# Nanobody designs against a Carnobacteriaceae XRE-family regulator

The target was a DNA-binding transcriptional regulator (XRE-family HTH domain) from Carnobacteriaceae.

Target sequence: MSILKHEREKLNKTQKEVADETGISYSMIQLMEQGRRNPSDKNKVKLAMYYGKSVEYLFFNGTITNSD

Starting nanobody, numbered sequentially along the chain: QVQLVESGGGSVQAGGSLRLSCAASGYTYDVLGYGWFRQAPGKEREGVAALDLDDGSTYYADSVKGRFTVSLDNAKNTVYLQMNSLKPEDTALYYCAAKSNPEEVSLSPSEFDYWGQGTQVTVSA

Structure prediction before any mutation:
Amino acid sequence: MSILKHEREKLNKTQKEVADETGISYSMIQLMEQGRRNPSDKNKVKLAMYYGKSVEYLFFNGTITNSD
Amino acid sequence: QVQLVESGGGSVQAGGSLRLSCAASGYTYDVLGYGWFRQAPGKEREGVAALDLDDGSTYYADSVKGRFTVSLDNAKNTVYLQMNSLKPEDTALYYCAAKSNPEEVSLSPSEFDYWGQGTQVTVSA
């Protein structure tokens, strides 16, 4: 389960809506949610602000094997 | 350690079309952009088209605007260059390139970290 997908679905937003509202490419939104791309630091900050969460939660949660 | 393999080159008459493919493999997780470059004999390598994966912007050399289109197929991890209305001056060895650095994507070869071996495009009059 993608943390990014989870947060997007909580806001009831499509991937395209997130792309349009953040300025991140639709392709990058798709790839990030699939775990296939690491966005630039600039875009990590944009998503953190957009979702109201920390960069650490959104992007580093999957590198820690414990369920928190 | 990104590997790039170009295909789709060949010979075509002026006015024709070709589509180049660039299959990306290896560690593509940190790739932020792709580019197409070309080099004719006796000339410097020049940027043709580029795609910023981060924001979706595309860039084209003035000589190819309106004729060439760069795109990405996420599922196949493959970058394309659609070349229409080809001219003899488009004859060159075409290279695919990828970048992982955070600098803005441009048509400068020095900004690209990974390179394919190239595919030949020959356009006859």
């Amino acid at each position: 389960m993608s943390i990014l997908k989870h947060e997007r679905e909580k806001l009831n937003k499509t991937q395209k809506e997130v792309a349009d509202e953040t300025g991140i490419s639709y392709s990058m939104i798709q790839l990030m949610e699939q775990g296939r791309r690491n966005p630039s630091d600039k875009n990590k900050v944009k998503l953190a602000m957009y979702y109201g969460k920390s960069v650490e939660y959104l992007f580093f949660n999957g590198t820690i094997t414990n369920s928190d | 350690q990104v590997q790039l393999v170009e295909s789709g080159g060949g010979s075509v008459q002026a006015g024709g079309s070709l589509r180049l493919s660039c299959a990306a493999s290896g560690y593509t997780y940190d790739v932020l952009g792709y580019g197409w470059f070309r080099q004719a004999p006796g000339k410097e390598r020049e940027g043709v088209a580029a795609l910023d994966l981060d924001d979706g912007s595309t860039y084209y050399a003035d000589s190819v605007k309106g004729r060439f289109t760069v795109s990405l197929d996420n599922a196949k991890n493959t970058v394309y260059l659609q070349m229409n209305s080809l001219k003899p001056e488009d004859t060159a060895l075409y290279y695919c390139a990828a970048k992982s650095n955070p600098e803005e994507v441009s048509l400068s070869p020095s900004e690209f970290d990974y390179w394919g071996q190239g595919t030949q495009v020959t356009v006859s009059a």

All structures and outcomes here were computed predictions, and none was checked by experiment.

Design 1. The binder received glycine in place of Asp30 in CDR1 and glutamine in place of Gly56 in CDR2. Asp30 had hydrogen-bonded to target Asn38, while Gly56 had only grazed target Ser25. With both replacements, the modelled complex seemed far more loosely bound than the starting design, which remained the current lead. No reliable pose emerged. A lost hydrogen bond or altered loop flexibility could have been responsible, but the two replacements could not be separated.

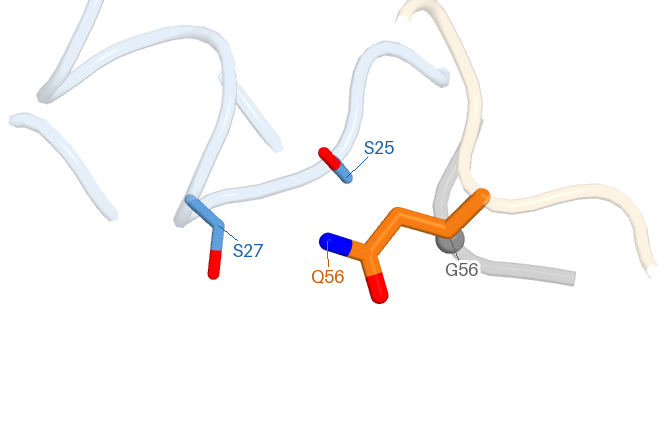
Glutamine in place of binder Gly56 near target Ser25 and Ser27, with the old residue gray, the new one orange and the target's residues blue. Only one of the repeated predictions is pictured each time, with dashes for its possible hydrogen bonds; the discussion ignores those that don't recur across predictions.

Design 2. Leucine went in place of Tyr29, a CDR1 residue that had rested against target Gly35, Arg36, Arg37 and Asn38 and shared a backbone hydrogen bond with Asn38. Predicted affinity was essentially unchanged, and the replacement was not kept. Leucine preserved all of these contacts except the one with Gly35, suggesting that the aromatic ring was dispensable. Elsewhere, binder Asn74 gained a hydrogen bond to target Ser27, and binder Leu53 lost its packing.

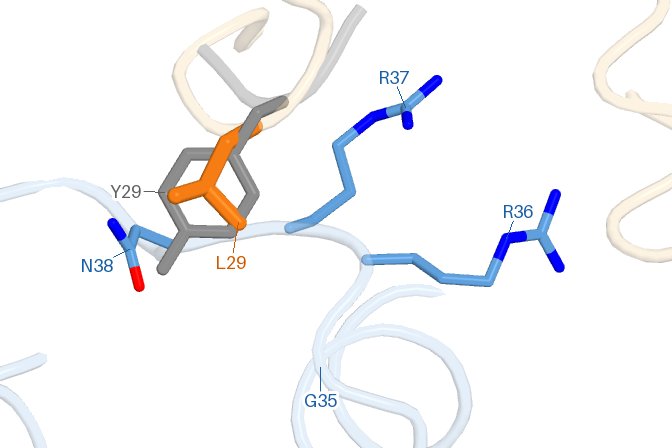
Leucine in place of binder Tyr29, beside target Gly35, Arg36, Arg37 and Asn38.

Design 3. Threonine was put in place of Asp54 in CDR2. The aspartate had hydrogen-bonded to target Ser40 and Asn43 and paired its backbone with that of target Ser25. Carrying threonine, the binder was predicted to bind far worse than the current lead, and it could not be placed with confidence. A short, branched, neutral side chain probably could not reproduce the carboxylate's hydrogen bonds.

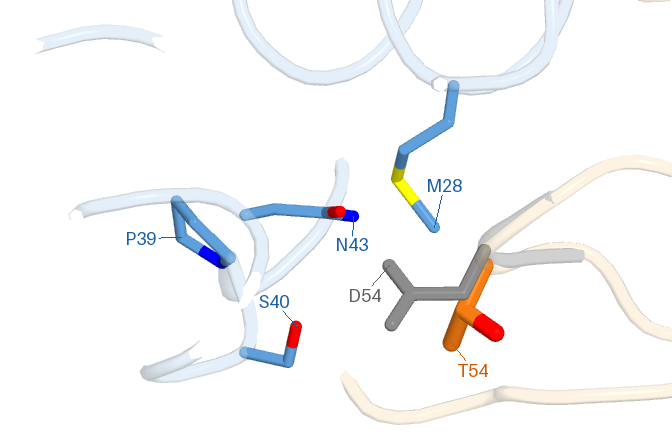
Threonine in place of binder Asp54, with target Met28, Pro39, Ser40 and Asn43.

Design 4. This design had glutamine in place of Leu32, which had packed from CDR1 against target Pro39. It was expected to be a weaker binder than the current lead and was set aside. Its pose was too uncertain to read, but a polar amide may have suited the nonpolar proline ring less well than leucine did.

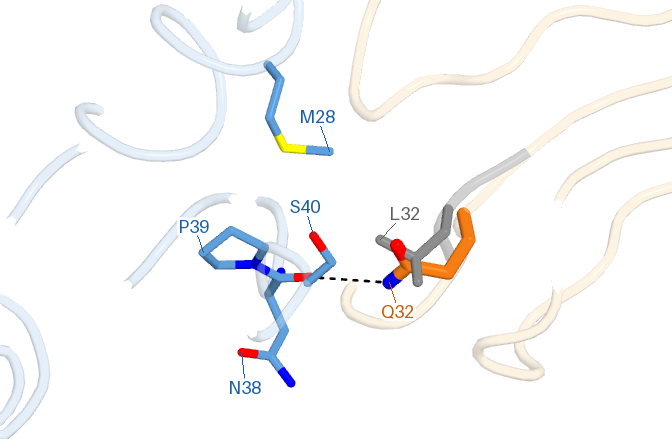
Glutamine in place of binder Leu32, with target Met28, Asn38, Pro39 and Ser40.

Design 5. Tryptophan went in place of Tyr34 in CDR1, where the tyrosine had hydrogen-bonded to target Arg37. Modelled target engagement was comparable to that of the current lead, so tyrosine stayed. Tryptophan only brushed Arg37, which suggested that this hydrogen bond contributed little.

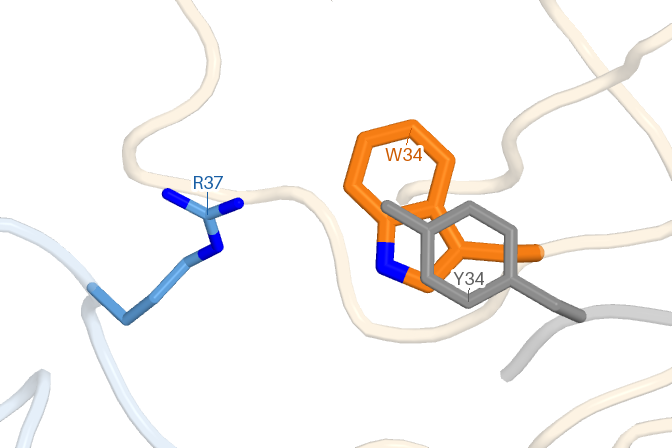
Tryptophan in place of binder Tyr34, near target Arg37.

Design 6. CDR1 received isoleucine in place of Thr28 and leucine in place of Tyr29. Thr28 had hydrogen-bonded to target Arg37 through both backbone and side chain, and Tyr29 had lain along the target loop from Gly35 to Asn38. The model suggested that the pair left affinity higher than before, and this design became the current lead. Ile28 kept the backbone bond and packed against Arg37, while Leu29 sat as in design 2. Binder Asn74 exchanged a hydrogen bond to target Gln30 for one to Ser27, binder Asn77 gained one to target Arg36, and binder Asp54 lost its backbone bond to target Asn43. Since Leu29 alone had been neutral, the gain probably came from Ile28, by itself or together with Leu29, perhaps through nonpolar contact with the arginine's hydrocarbon stem.

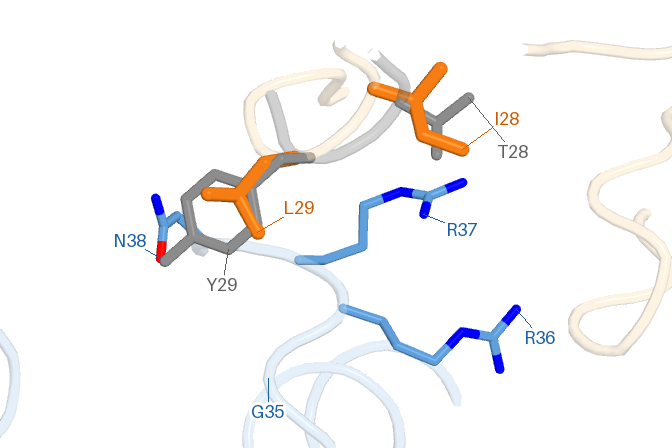
Isoleucine and leucine in place of binder Thr28 and Tyr29, along target Gly35 to Asn38.

Design 7. Serine was put in place of Leu53 in CDR2. The leucine had nestled against target Met28, Leu31 and Arg37, with its backbone hydrogen-bonded to target Ser25. With serine, the predicted complex seemed much more loosely bound, and the current lead stood. No dependable arrangement was found. Serine was probably too small and polar to cover the hydrophobic patch that Met28 and Leu31 formed on the target helix.

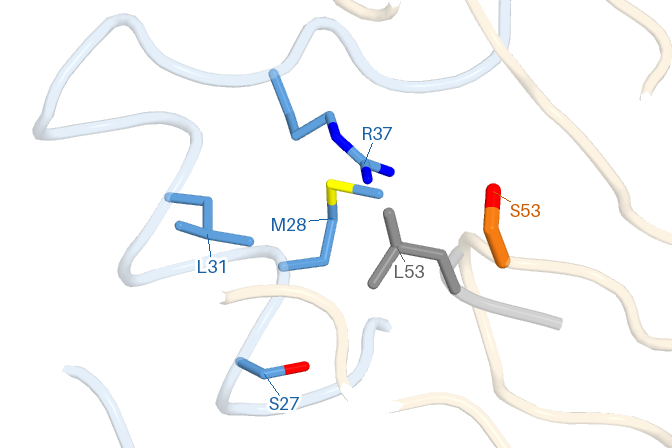
Serine in place of binder Leu53, with target Ser27, Met28, Leu31 and Arg37.

Design 8. The replacements were alanine in place of Leu32 and tyrosine in place of Asp54. In the current lead, Leu32 had touched target Pro39 and Ser40, and Asp54 had hydrogen-bonded to target Ser25, Ser40 and Asn43. Computed affinity was sharply reduced, and neither was kept. The binder's position was unresolved. Lost packing at position 32 and a bulky ring where the carboxylate had been were both plausible causes, though neither was isolated.

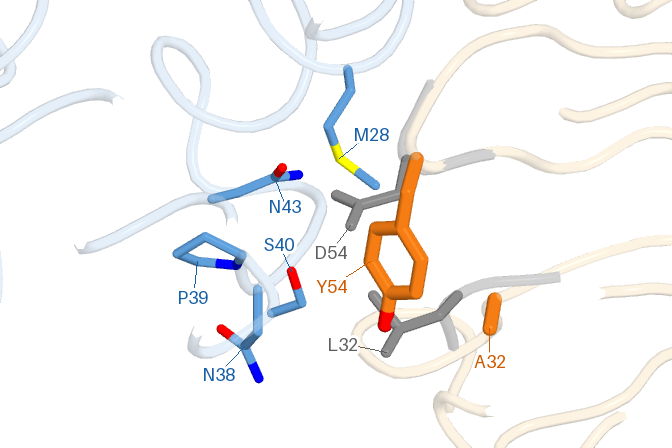
Alanine and tyrosine in place of binder Leu32 and Asp54, with target Met28, Asn38, Pro39, Ser40 and Asn43.

Design 9. Leucine went in place of Asp55, a CDR2 residue in only faint contact with target Gly23 and Ser25. Carrying it, the binder was predicted to bind like the current lead, which was retained. Leucine skimmed the same residues and target Asn43. Apparently neither a charge nor a hydrophobic side chain offered much at this edge of the interface.

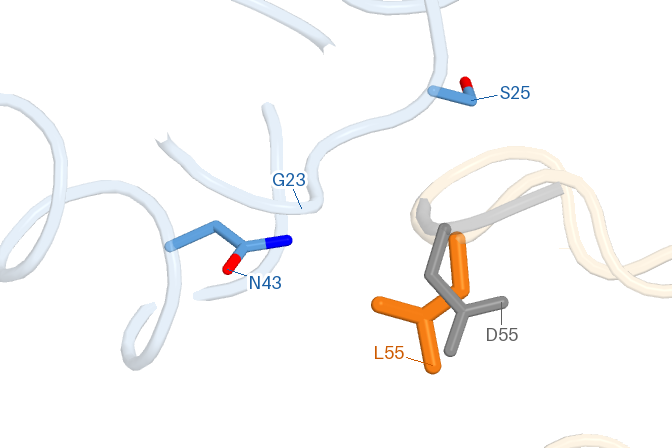
Leucine in place of binder Asp55, near target Gly23, Ser25 and Asn43.

Design 10. CDR2 received glycine in place of Leu53 and serine in place of Asp54. Leu53 had packed against target Met28, Leu31 and Arg37, Asp54 had bonded to target Ser40 and Asn43, and both backbones had held target Ser25. The result was expected to be a far weaker binder than the current lead and was dropped. It had no trustworthy pose. Removing the hydrophobic side chain and the carboxylate together probably cost the loop its grip, although their shares were unknown.

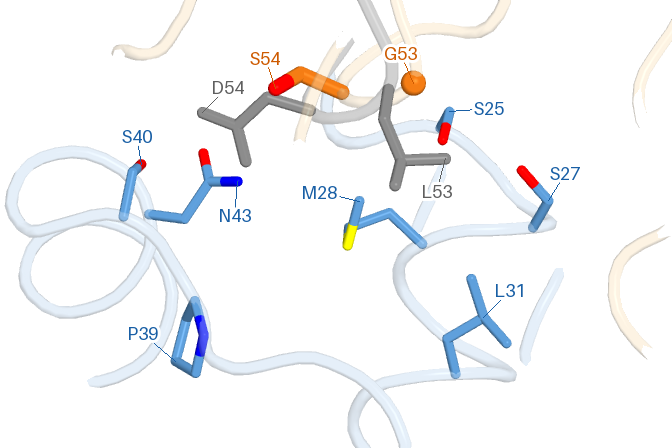
Glycine and serine in place of binder Leu53 and Asp54, with target residues including Ser25, Met28, Leu31, Ser40 and Asn43.

Design 11. Histidine was put in place of Leu29, which had lain against target Arg36, Arg37 and Asn38 and made a backbone bond with Asn38. Predicted target engagement was reduced relative to the current lead, so leucine stayed. Histidine kept the backbone bond and the Arg36 contact and added a hydrogen bond to the backbone of target Gly35, but it no longer packed against Arg37 or Asn38. The broader packing that both tyrosine and leucine had provided may have been worth more than the new polar contact.

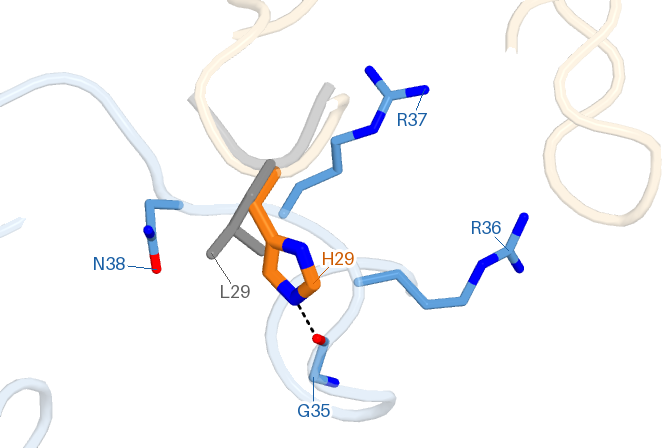
Histidine in place of binder Leu29, beside target Gly35, Arg36, Arg37 and Asn38.

Design 12. Proline went in place of Asp55, which had made only glancing contact with target Gly23 and Ser25. The model suggested that this left affinity far lower than before, and the replacement was discarded. No clear binding mode remained. Because leucine had been tolerated here, the likely cause lay in the backbone: proline restricts its angles and lacks an amide hydrogen, and so may have displaced neighbouring Leu53 and Asp54.

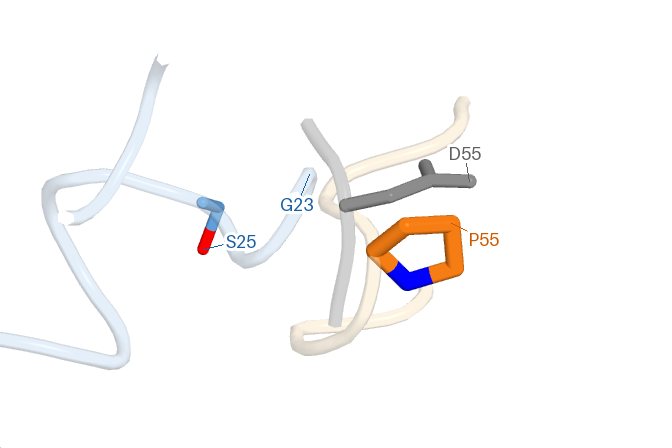
Proline in place of binder Asp55, near target Gly23 and Ser25.

Design 13. This design had glutamate in place of Asp54, whose side chain had bonded to and packed against target Ser40 and Asn43 while its backbone paired with target Ser25. With glutamate, the modelled complex seemed more tightly bound, and it became the current lead. Glu54 kept the hydrogen bonds and now packed against target Met28 and Ser40, though not Asn43. Binder Val31 gained a backbone hydrogen bond to target Arg37, and binder Asn77 lost its bond to that residue. The extra methylene probably added contact with Met28 while preserving the carboxylate that threonine, tyrosine and serine had lacked.

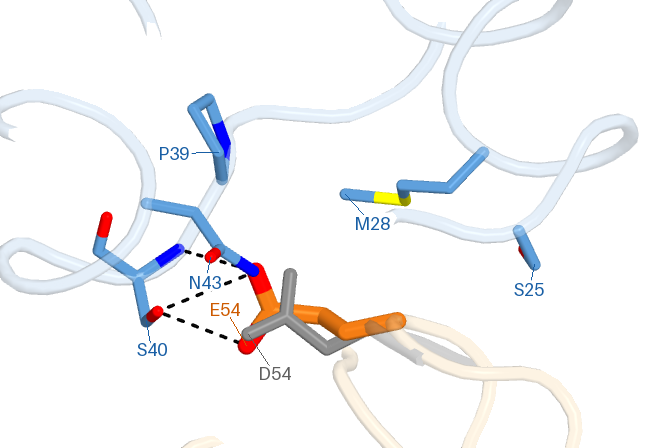
Glutamate in place of binder Asp54, with target Ser25, Met28, Pro39, Ser40 and Asn43.

Design 14. Glutamine was put in place of Val31 in CDR1, whose backbone had hydrogen-bonded to target Arg37. Predicted affinity was about the same, and valine was retained. Glutamine made the same bond, so the side chain probably mattered little to a contact made by the main chain.

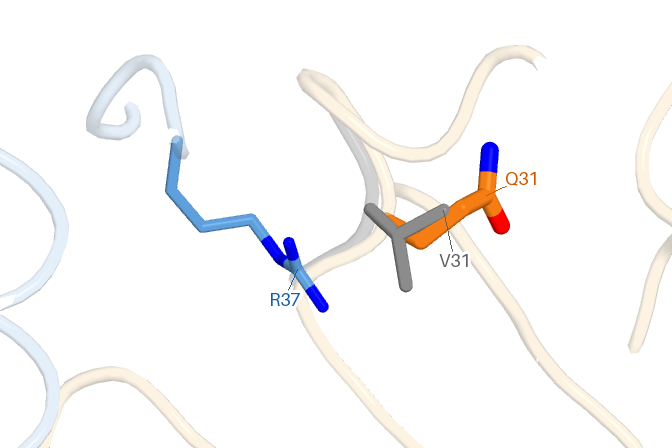
Glutamine in place of binder Val31, near target Arg37.

Design 15. Glycine went in place of Asp55, which had still scarcely reached target Gly23 and Ser25. Carrying glycine, the binder was predicted to bind better than the current lead, and it took over that role. Gly55 touched the target just as lightly, but neighbouring Glu54 gained packing against target Asn43. With leucine neutral and proline very unfavorable here, backbone freedom seemed the likeliest explanation, since glycine could have let the loop settle around Glu54.

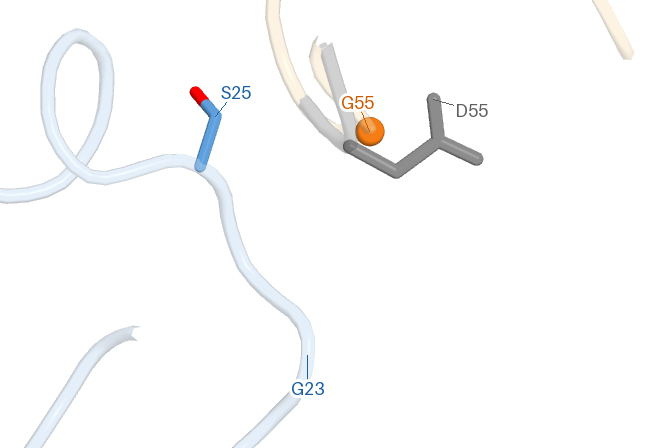
Glycine in place of binder Asp55, near target Gly23 and Ser25.

Design 16. CDR3 received glycine in place of Glu111, which had made no persistent contact with the target. The binder was expected to be no different in strength from the current lead, and the replacement was not kept. Glycine made no lasting contact either, consistent with a position outside the interface.

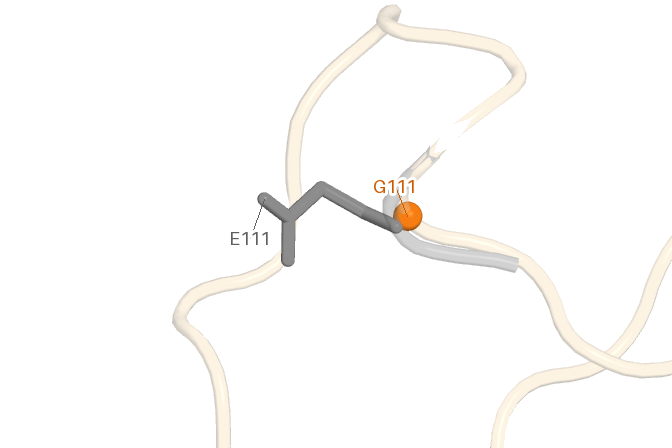
Glycine in place of binder Glu111, with no target residue close enough to be drawn.

The best design overall was design 15, with isoleucine in place of Thr28, leucine in place of Tyr29, glutamate in place of Asp54 and glycine in place of Asp55. It was predicted to bind far better than the starting nanobody, although its interface was modelled with only moderate confidence.

Final sequence: QVQLVESGGGSVQAGGSLRLSCAASGYILDVLGYGWFRQAPGKEREGVAALDLEGGSTYYADSVKGRFTVSLDNAKNTVYLQMNSLKPEDTALYYCAAKSNPEEVSLSPSEFDYWGQGTQVTVSA

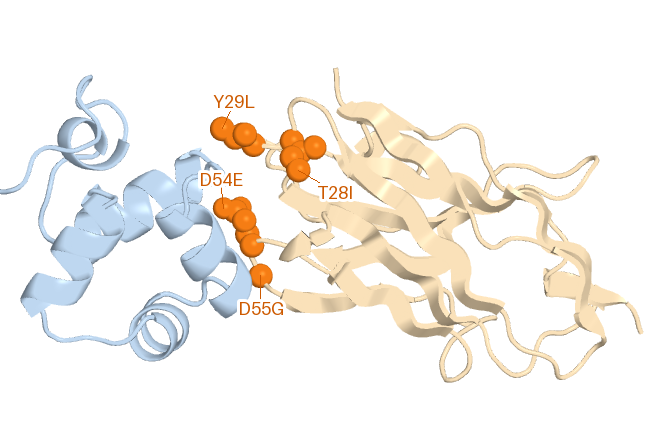
The whole final complex, with the target pale blue, the binder pale orange and the side chains that differ from the start as orange spheres.

The predictions favored a binder that held this target through CDR1 and CDR2, supported by framework Asn74 and Asn77, which were never varied. In CDR1 they favored hydrophobic side chains: isoleucine at 28 against target Arg37, leucine at 29, where tyrosine had done about as well, and leucine at 32 near target Pro39 and Ser40. The backbones of binder residues 28, 29 and 31 bonded to target Arg37 or Asn38, and binder Asp30 added a bond to Asn38. In CDR2 they favored leucine at 53 against target Met28 and Leu31, a carboxylate at 54, preferably glutamate, for target Ser40 and Asn43, and flexible glycine at 55.

The replacements tried at binder positions 31, 34 and 111 made little predicted difference. The predictions argued against histidine at 29 and glutamine at 32, and strongly against serine at 53, threonine at 54, proline at 55 and the combination of glycine at 30 with glutamine at 56. Every design that gave up Leu53 or the carboxylate at 54 was predicted to bind far worse.